The target is a Streptomyces sporulation and cell division regulator of the SsgA family, possibly a single domain of it: MSEPRRRDDRAGRTAESPVAPWRTTGHRVHGDLEVPIEVVFSYDPADPWAVRASFGQVGGAVDWTLSRELLHAGTRTSCGVGDVQLWPMRRGGLQGRLRIRLGGTGVPVLVDVDRSALRSWLSATFHAVPAGTESARIDWAAEAEHIGPGVAPEVERDAGRGEASGYGDI

The starting design is a 68-residue minibinder: MSIEEMLREAKELFRLAEGDPEAREELKGVIETLRRERVRLGGISPSSRRKVEAVLRKYRHYRRRRRR

Backbone model:
């Protein structure tokens, strides 16, 4: 399939397609209650080891940068330590959910998402950037261009001076 | 030295070493390690930290043109 055009949007793309963000309704768990929240997972092949997750809350959202590998392993078995722990729910009416615990110095936050749907979305990321090939996706010109430390390296979470318990990491 | 500072220095050295393919390959390895381990729950492992720091020391001479 040869297209002499420069960079038009060819239907059926010839290389790897970007992975679309996955927007879903998850549930924030608090004691005996759960509240539906919007959860957005996104993947940028230029940062191939990371998955960005946005967890909705009153007044906004809290952003996390998570290991793609850890998130994938968590869809199959309990894993994680410290601030991020994951386990598939296997009993009761919660079968089919993955529970994510987002901790910190405050009260930890528990969020449930559909486990098989997350695994399917992660599979799309692994189709676009197979495990073990992540380094080939680094745009080395862009790496050299962005030198400054910024406010904090993974600064997505630092934007929130939300006093809140939003652990989101700073 | 934080992982963020190491990553910033590695990127700077990578840019400055444009004419040195061996340095660039080693610095790519450093940048890959830092980006991968930055998202790990335990952060960078001690053995990875030692390797990263050794490469950064090896190529710091490229910064001498421009050290504020």
């Amino acid at each position: 399939m040869s297209e002499p055009r420069r960079r038009d949007d060819r239907a059926g793309r010839t290389a790897e397609s970007p992975v679309a963000p996955w927007r879903t309704t998850g549930h924030r768990v608090h004691g005996d209650l759960e509240v539906p929240i919007e959860v957005v997972f996104s993947y940028d092949p230029a940062d191939p080891w990371a998955v960005r997750a946005s967890f909705g809350q009153v007044g906004g959202a809290v952003d996390w940068t998570l290991s793609r590998e850890l998130l994938h392993a968590g869809t199959r078995t309990s894993c994680g330590v410290g601030d991020v722990q994951l386990w598939p729910m296997r009993r009761g009416g919660l079968q089919g959910r993955l529970r994510i615990r987002l901790g910190g110095t405050g009260v930890p936050v528990l969020v449930d998402v559909d486990r098989s749907a997350l695994r399917s979305w992660l599979s799309a990321t692994f189709h676009a950037v197979p495990a073990g090939t992540e380094s080939a996706r680094i745009d080395w010109a862009a790496e050299a261009e962005h030198i400054g430390p910024g406010v904090a390296p993974e600064v997505e979470r630092d934007a929130g001076r939300g006093e809140a318990s939003g652990y989101g990491d700073i | 030295m934080s992982i963020e500072e190491m990553l910033r220095e590695a990127k700077e050295l990578f840019r400055l070493a444009e004419g040195d393919p061996e340095a660039r390959e080693e610095l790519k390895g450093v940048i890959e390690t830092l980006r991968r381990e930055r998202v790990r729950l335990g952060g960078i492992s001690p053995s990875s930290r030692r390797k990263v720091e050794a490469v950064l020391r090896k190529y710091r001479h490229y910064r001498r043109r421009r050290r504020r």

The site combines the target's aromatic W49 and W140 with the acidic D47 and E143, and extends to a strand carrying S67. The binder meets it with two helices. Changes are always to the binder, and their contact partners belong to the target. Each design is compared with its parent, the best design so far. All structures and effects here are predictions, with no binding measurements behind them.

## Design 1: positions 11 and 39

K11R with V39A comes out far ahead in the prediction. On helix 1, arginine keeps lysine's salt bridge to the target's E143, and its broad guanidinium group also lies against H146 and hydrogen-bonds to it. On helix 2, alanine stays against W49 and A50 while its backbone gains a hydrogen bond to that of S67. Either change could account for the gain, and both carry forward.

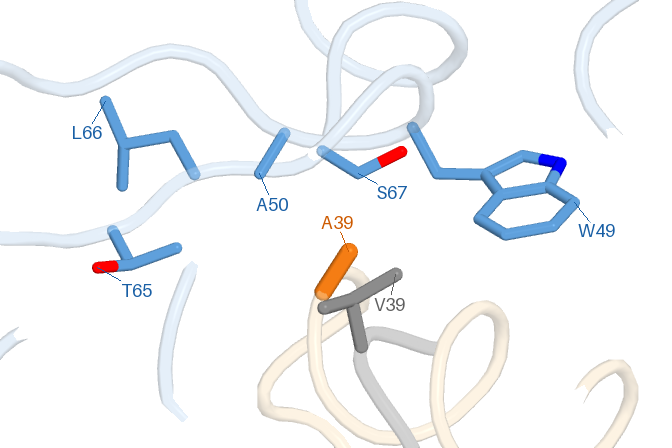
V39A near W49, A50 and S67, with the old side chain gray, the new one orange and target residues blue. These views use one predicted model apiece and draw its polar contacts as dashes; the discussion ignores those that don't recur across predictions.

## Design 2: positions 2, 14 and 38

S2R, F14V and R38D are expected to reduce affinity sharply. The ring of F14 rests against the target's W140, E143 and A144, contacts the shorter valine cannot hold. This is the likeliest cause, since positions 2 and 38 have little or no contact to lose.

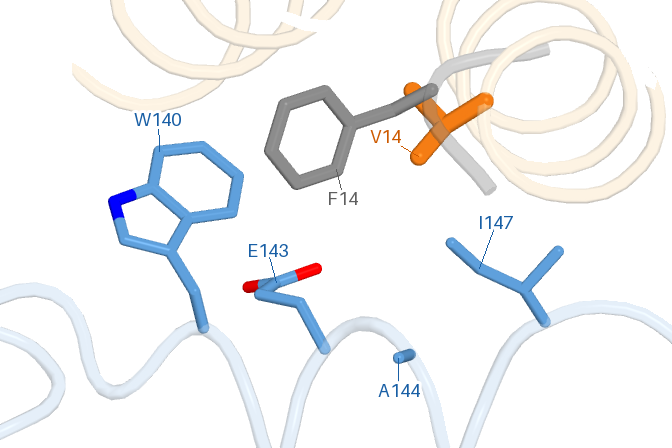
F14V beside the target's W140, E143 and A144.

## Design 3: positions 14, 28 and 39

With F14Y, K28A and A39L, the prediction is essentially unchanged, and the parent stays. Tyrosine preserves the aromatic contact with the target's W140, which A28 also still touches. Leucine lies against W49, A50 and S67 without the backbone hydrogen bond. A new salt bridge from the binder's R36 to E69 may offset that loss.

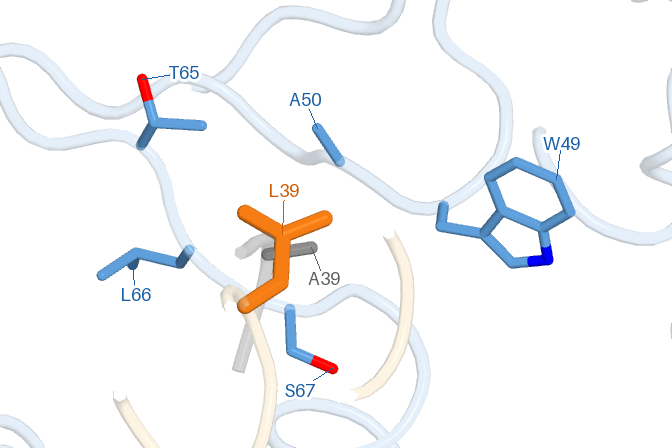
A39L near the target's W49, A50 and S67.

## Design 4: positions 7 and 35

L7V with R35Q falls far behind, and the model cannot place the binder reliably. L7 has no lasting target contact. In the parent, R35 bridges the target's D47 and E143, hydrogen-bonds to the A46 backbone and leans on W49. Neutral glutamine cannot form salt bridges, which plausibly removes an anchor.

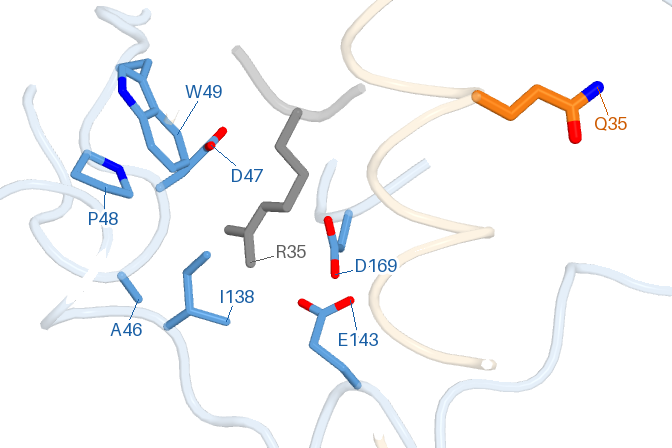
R35Q overlaid on the parent's pose, near the target's D47, W49 and E143.

## Design 5: positions 4 and 35

The prediction puts E4D with R35M behind the parent. Position 4 stays clear of the target. Methionine retains the contact with W49 and adds I138, but loses arginine's salt bridges and hydrogen bond, suggesting that hydrophobic length alone is insufficient here.

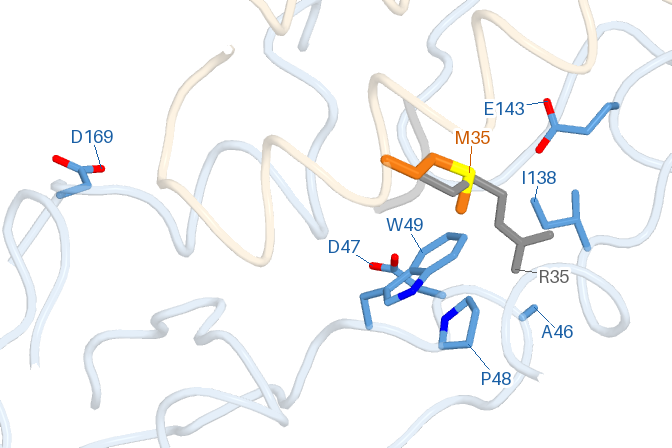
R35M among the target's D47, W49, I138 and E143.

## Design 6: positions 16, 40 and 41

Together, L16E, R40Q and L41Y are expected to enhance affinity. On helix 2, R40 only grazes the target, whereas glutamine's amide hydrogen-bonds to E69. Position 41 trades contacts with W64 and V84 for V81, and position 16 stays outside the interface. Their contributions cannot be separated, and all three enter the new parent.

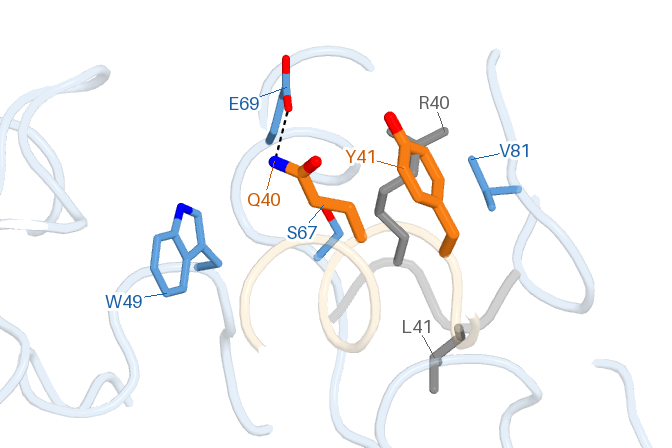
L41Y and R40Q near the target's E69 and V81, with the old binder overlaid on the new pose.

## Design 7: positions 4 and 8

E4D and R8D leave the design level with its parent and are not retained. On helix 1, position 4 makes no lasting contact and position 8 merely skims the target near P149, which may explain why even a charge reversal is tolerated.

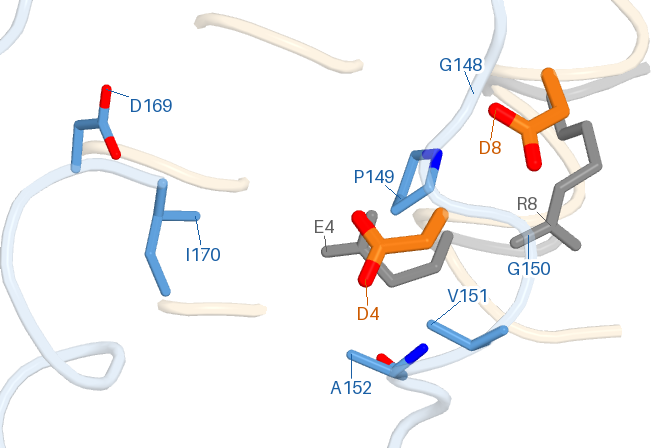
E4D and R8D near the target's G148, P149 and G150.

## Design 8: positions 31, 38 and 41

A large drop in predicted affinity follows I31M, R38K and Y41L. Methionine still touches the target's W140, leucine still touches V81, and position 38 remains free, so these contacts explain little. The binder's F14, however, loses W140 and E143, perhaps because methionine disturbs the fit around the shared tryptophan.

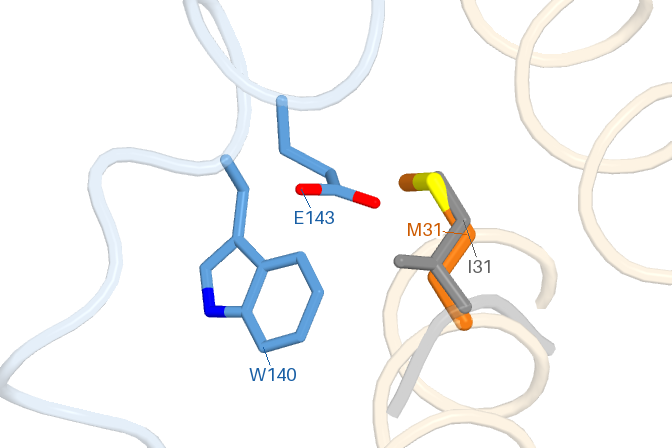
I31M beside the target's W140 and E143.

## Design 9: positions 11 and 39

R11K with A39S comes out well behind in the prediction. Lysine loses the target's H146 and only brushes E143, while the more polar serine scarcely meets W49. The binder's R35 also loses its salt bridge to D47. Both changed positions lose contact, so neither can be singled out.

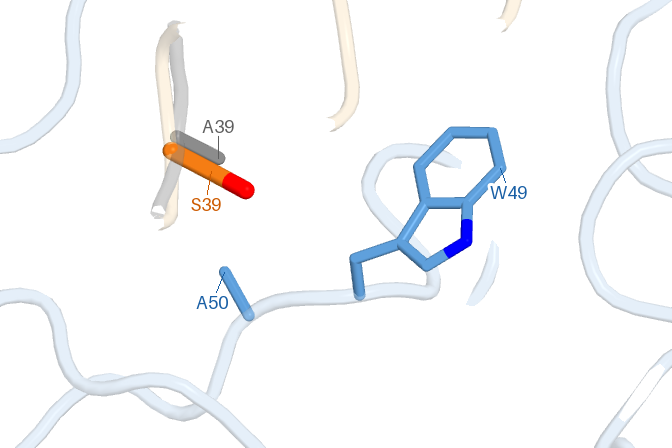
A39S near the target's W49 and A50, with the old binder overlaid on the new pose.

## Design 10: positions 8, 17 and 32

R8D, A17S and E32I come out ahead in the prediction and all carry forward. Neither D8 nor S17 holds a target contact. Position 32 on helix 2 exchanges I138 for W49 while keeping S135 and W140. A hydrophobic side chain plausibly suits these tryptophans better than a carboxylate, although E32I is not tested alone.

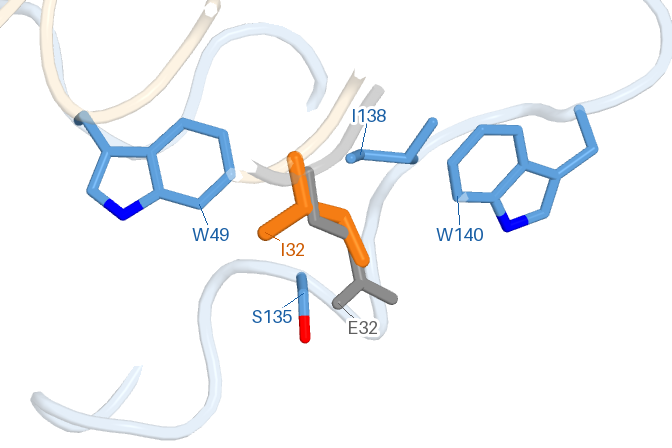
E32I among the target's W49, S135, I138 and W140.

## Design 11: positions 35, 38 and 42

The combination of R35Y, R38Q and G42D is expected to reduce affinity. Tyrosine touches the target's W49 and I138 and hydrogen-bonds to E143, but lacks the charge for arginine's salt bridges. Positions 38 and 42 are peripheral. As the binder moves, its Q40 also loses the bond to E69.

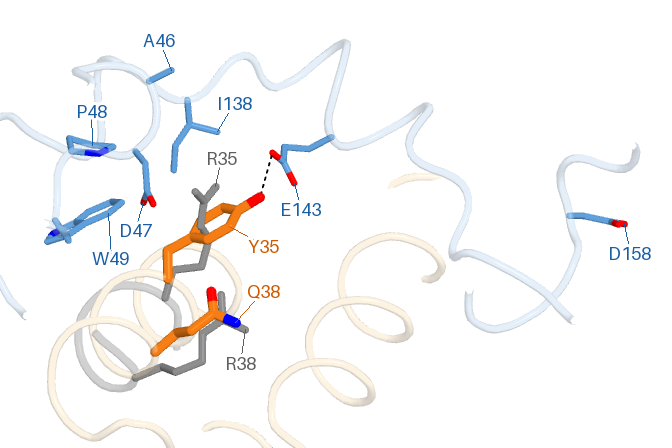
R35Y and R38Q near the target's D47, W49 and E143.

## Design 12: positions 35 and 40

R35H with Q40R trails far behind in the prediction, and the binder sits differently. Histidine, shorter and largely neutral, hydrogen-bonds to the target's E143 but loses A46 and D47. R40 gains a salt bridge to E69, which apparently cannot compensate.

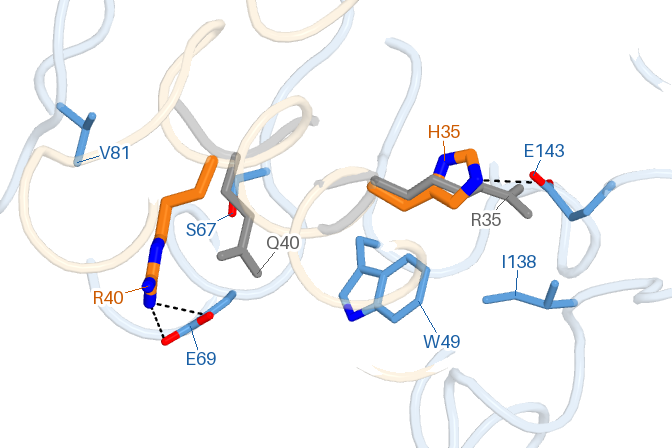
R35H and Q40R near the target's W49, E69 and E143, with the old binder overlaid on the new pose.

## Design 13: positions 11, 19 and 40

R11Y, G19D and Q40M are expected to reduce affinity substantially. Tyrosine touches the target's E143 without a salt bridge and loses H146. Methionine lies along S67, E69 and L70 without glutamine's hydrogen bond, and loop position 19 makes no contact. The lost polar bonds, including that from the binder's R35 to E143, probably outweigh the added packing.

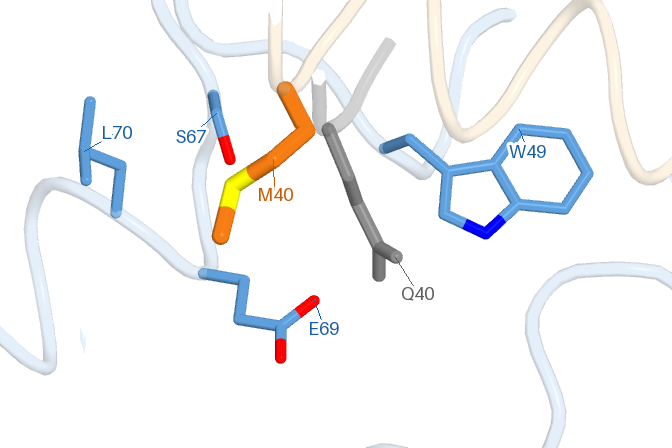
Q40M near the target's S67, E69 and L70.

## Design 14: positions 19 and 64

G19D with R64E makes no appreciable difference to the prediction, so the parent stands. Both are loop positions without lasting target contact. This suggests that design 13 suffers from its changes at 11 or 40.

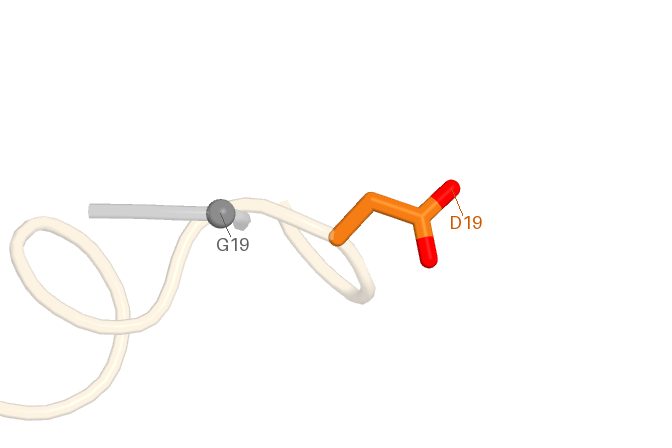
G19D, with no target residue close enough to be drawn.

## Design 15: positions 31, 36 and 40

I31Y, R36I and Q40F leave the design far behind in the prediction. Tyrosine keeps the target's W140, adds I138 and hydrogen-bonds to E143, while I36 stays against W49. Phenylalanine spreads over S67, E69, L70 and V81 but cannot hydrogen-bond. The binder's R35 loses its salt bridge to E143, possibly through competition from Y31.

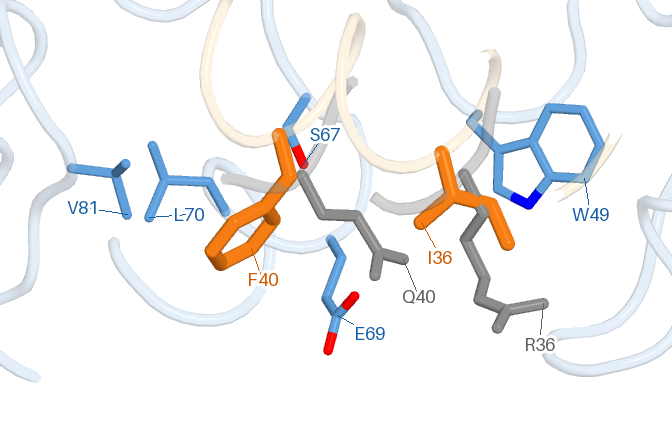
Q40F and R36I near the target's W49, E69 and V81.

## Design 16: positions 4, 15 and 41

For E4N, R15N and Y41V, the expected loss of affinity is large. On helix 1, the shorter asparagine at 15 touches the target's A144 but loses arginine's hydrogen bond to its backbone. V41 meets L70, G80 and V81, while neighboring Q40 loses its bond to E69. Either loss could matter; position 4 gives up only a glancing contact.

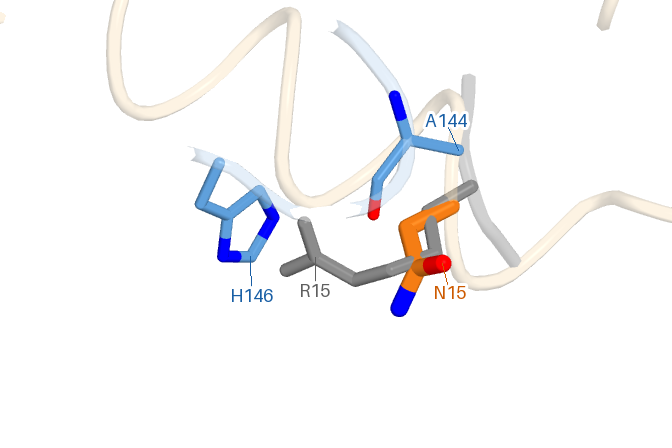
R15N beside the target's A144 and H146.

## What the predictions favor

Design 10 is the best overall, far ahead of the start and with a confidently predicted interface. It carries R8D, K11R, L16E, A17S, E32I, V39A, R40Q and L41Y: MSIEEMLDEARELFRESEGDPEAREELKGVIITLRRERAQYGGISPSSRRKVEAVLRKYRHYRRRRRR

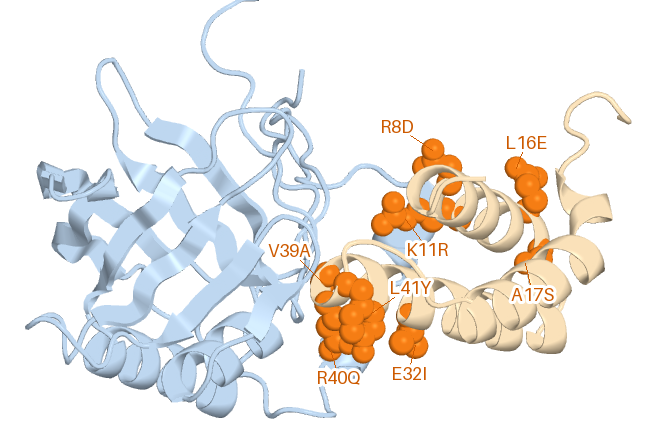
The final complex, with the target pale blue, the binder pale orange and side chains that differ from the start as orange spheres.

Because changes always come in groups, individual preferences remain inferences. The predictions most consistently favor arginine at binder position 35, where it joins the target's D47, E143 and A46 backbone beside W49. They also favor arginine at 11 for E143 and H146, and at 15 for the A144 backbone. Around the tryptophans, they favor an aromatic ring at 14 and isoleucine at 31 and 32. Alanine suits 39, though leucine appears tolerated, and glutamine at 40 bonds to E69 while tyrosine at 41 meets V81.

The changes to avoid are those that remove the charge at 35 or 11, shrink 14 or 15, enlarge 31, put serine at 39, or trade the hydrogen bond at 40 for hydrophobic bulk. Peripheral positions such as 8, 19 and 64 appear free to vary.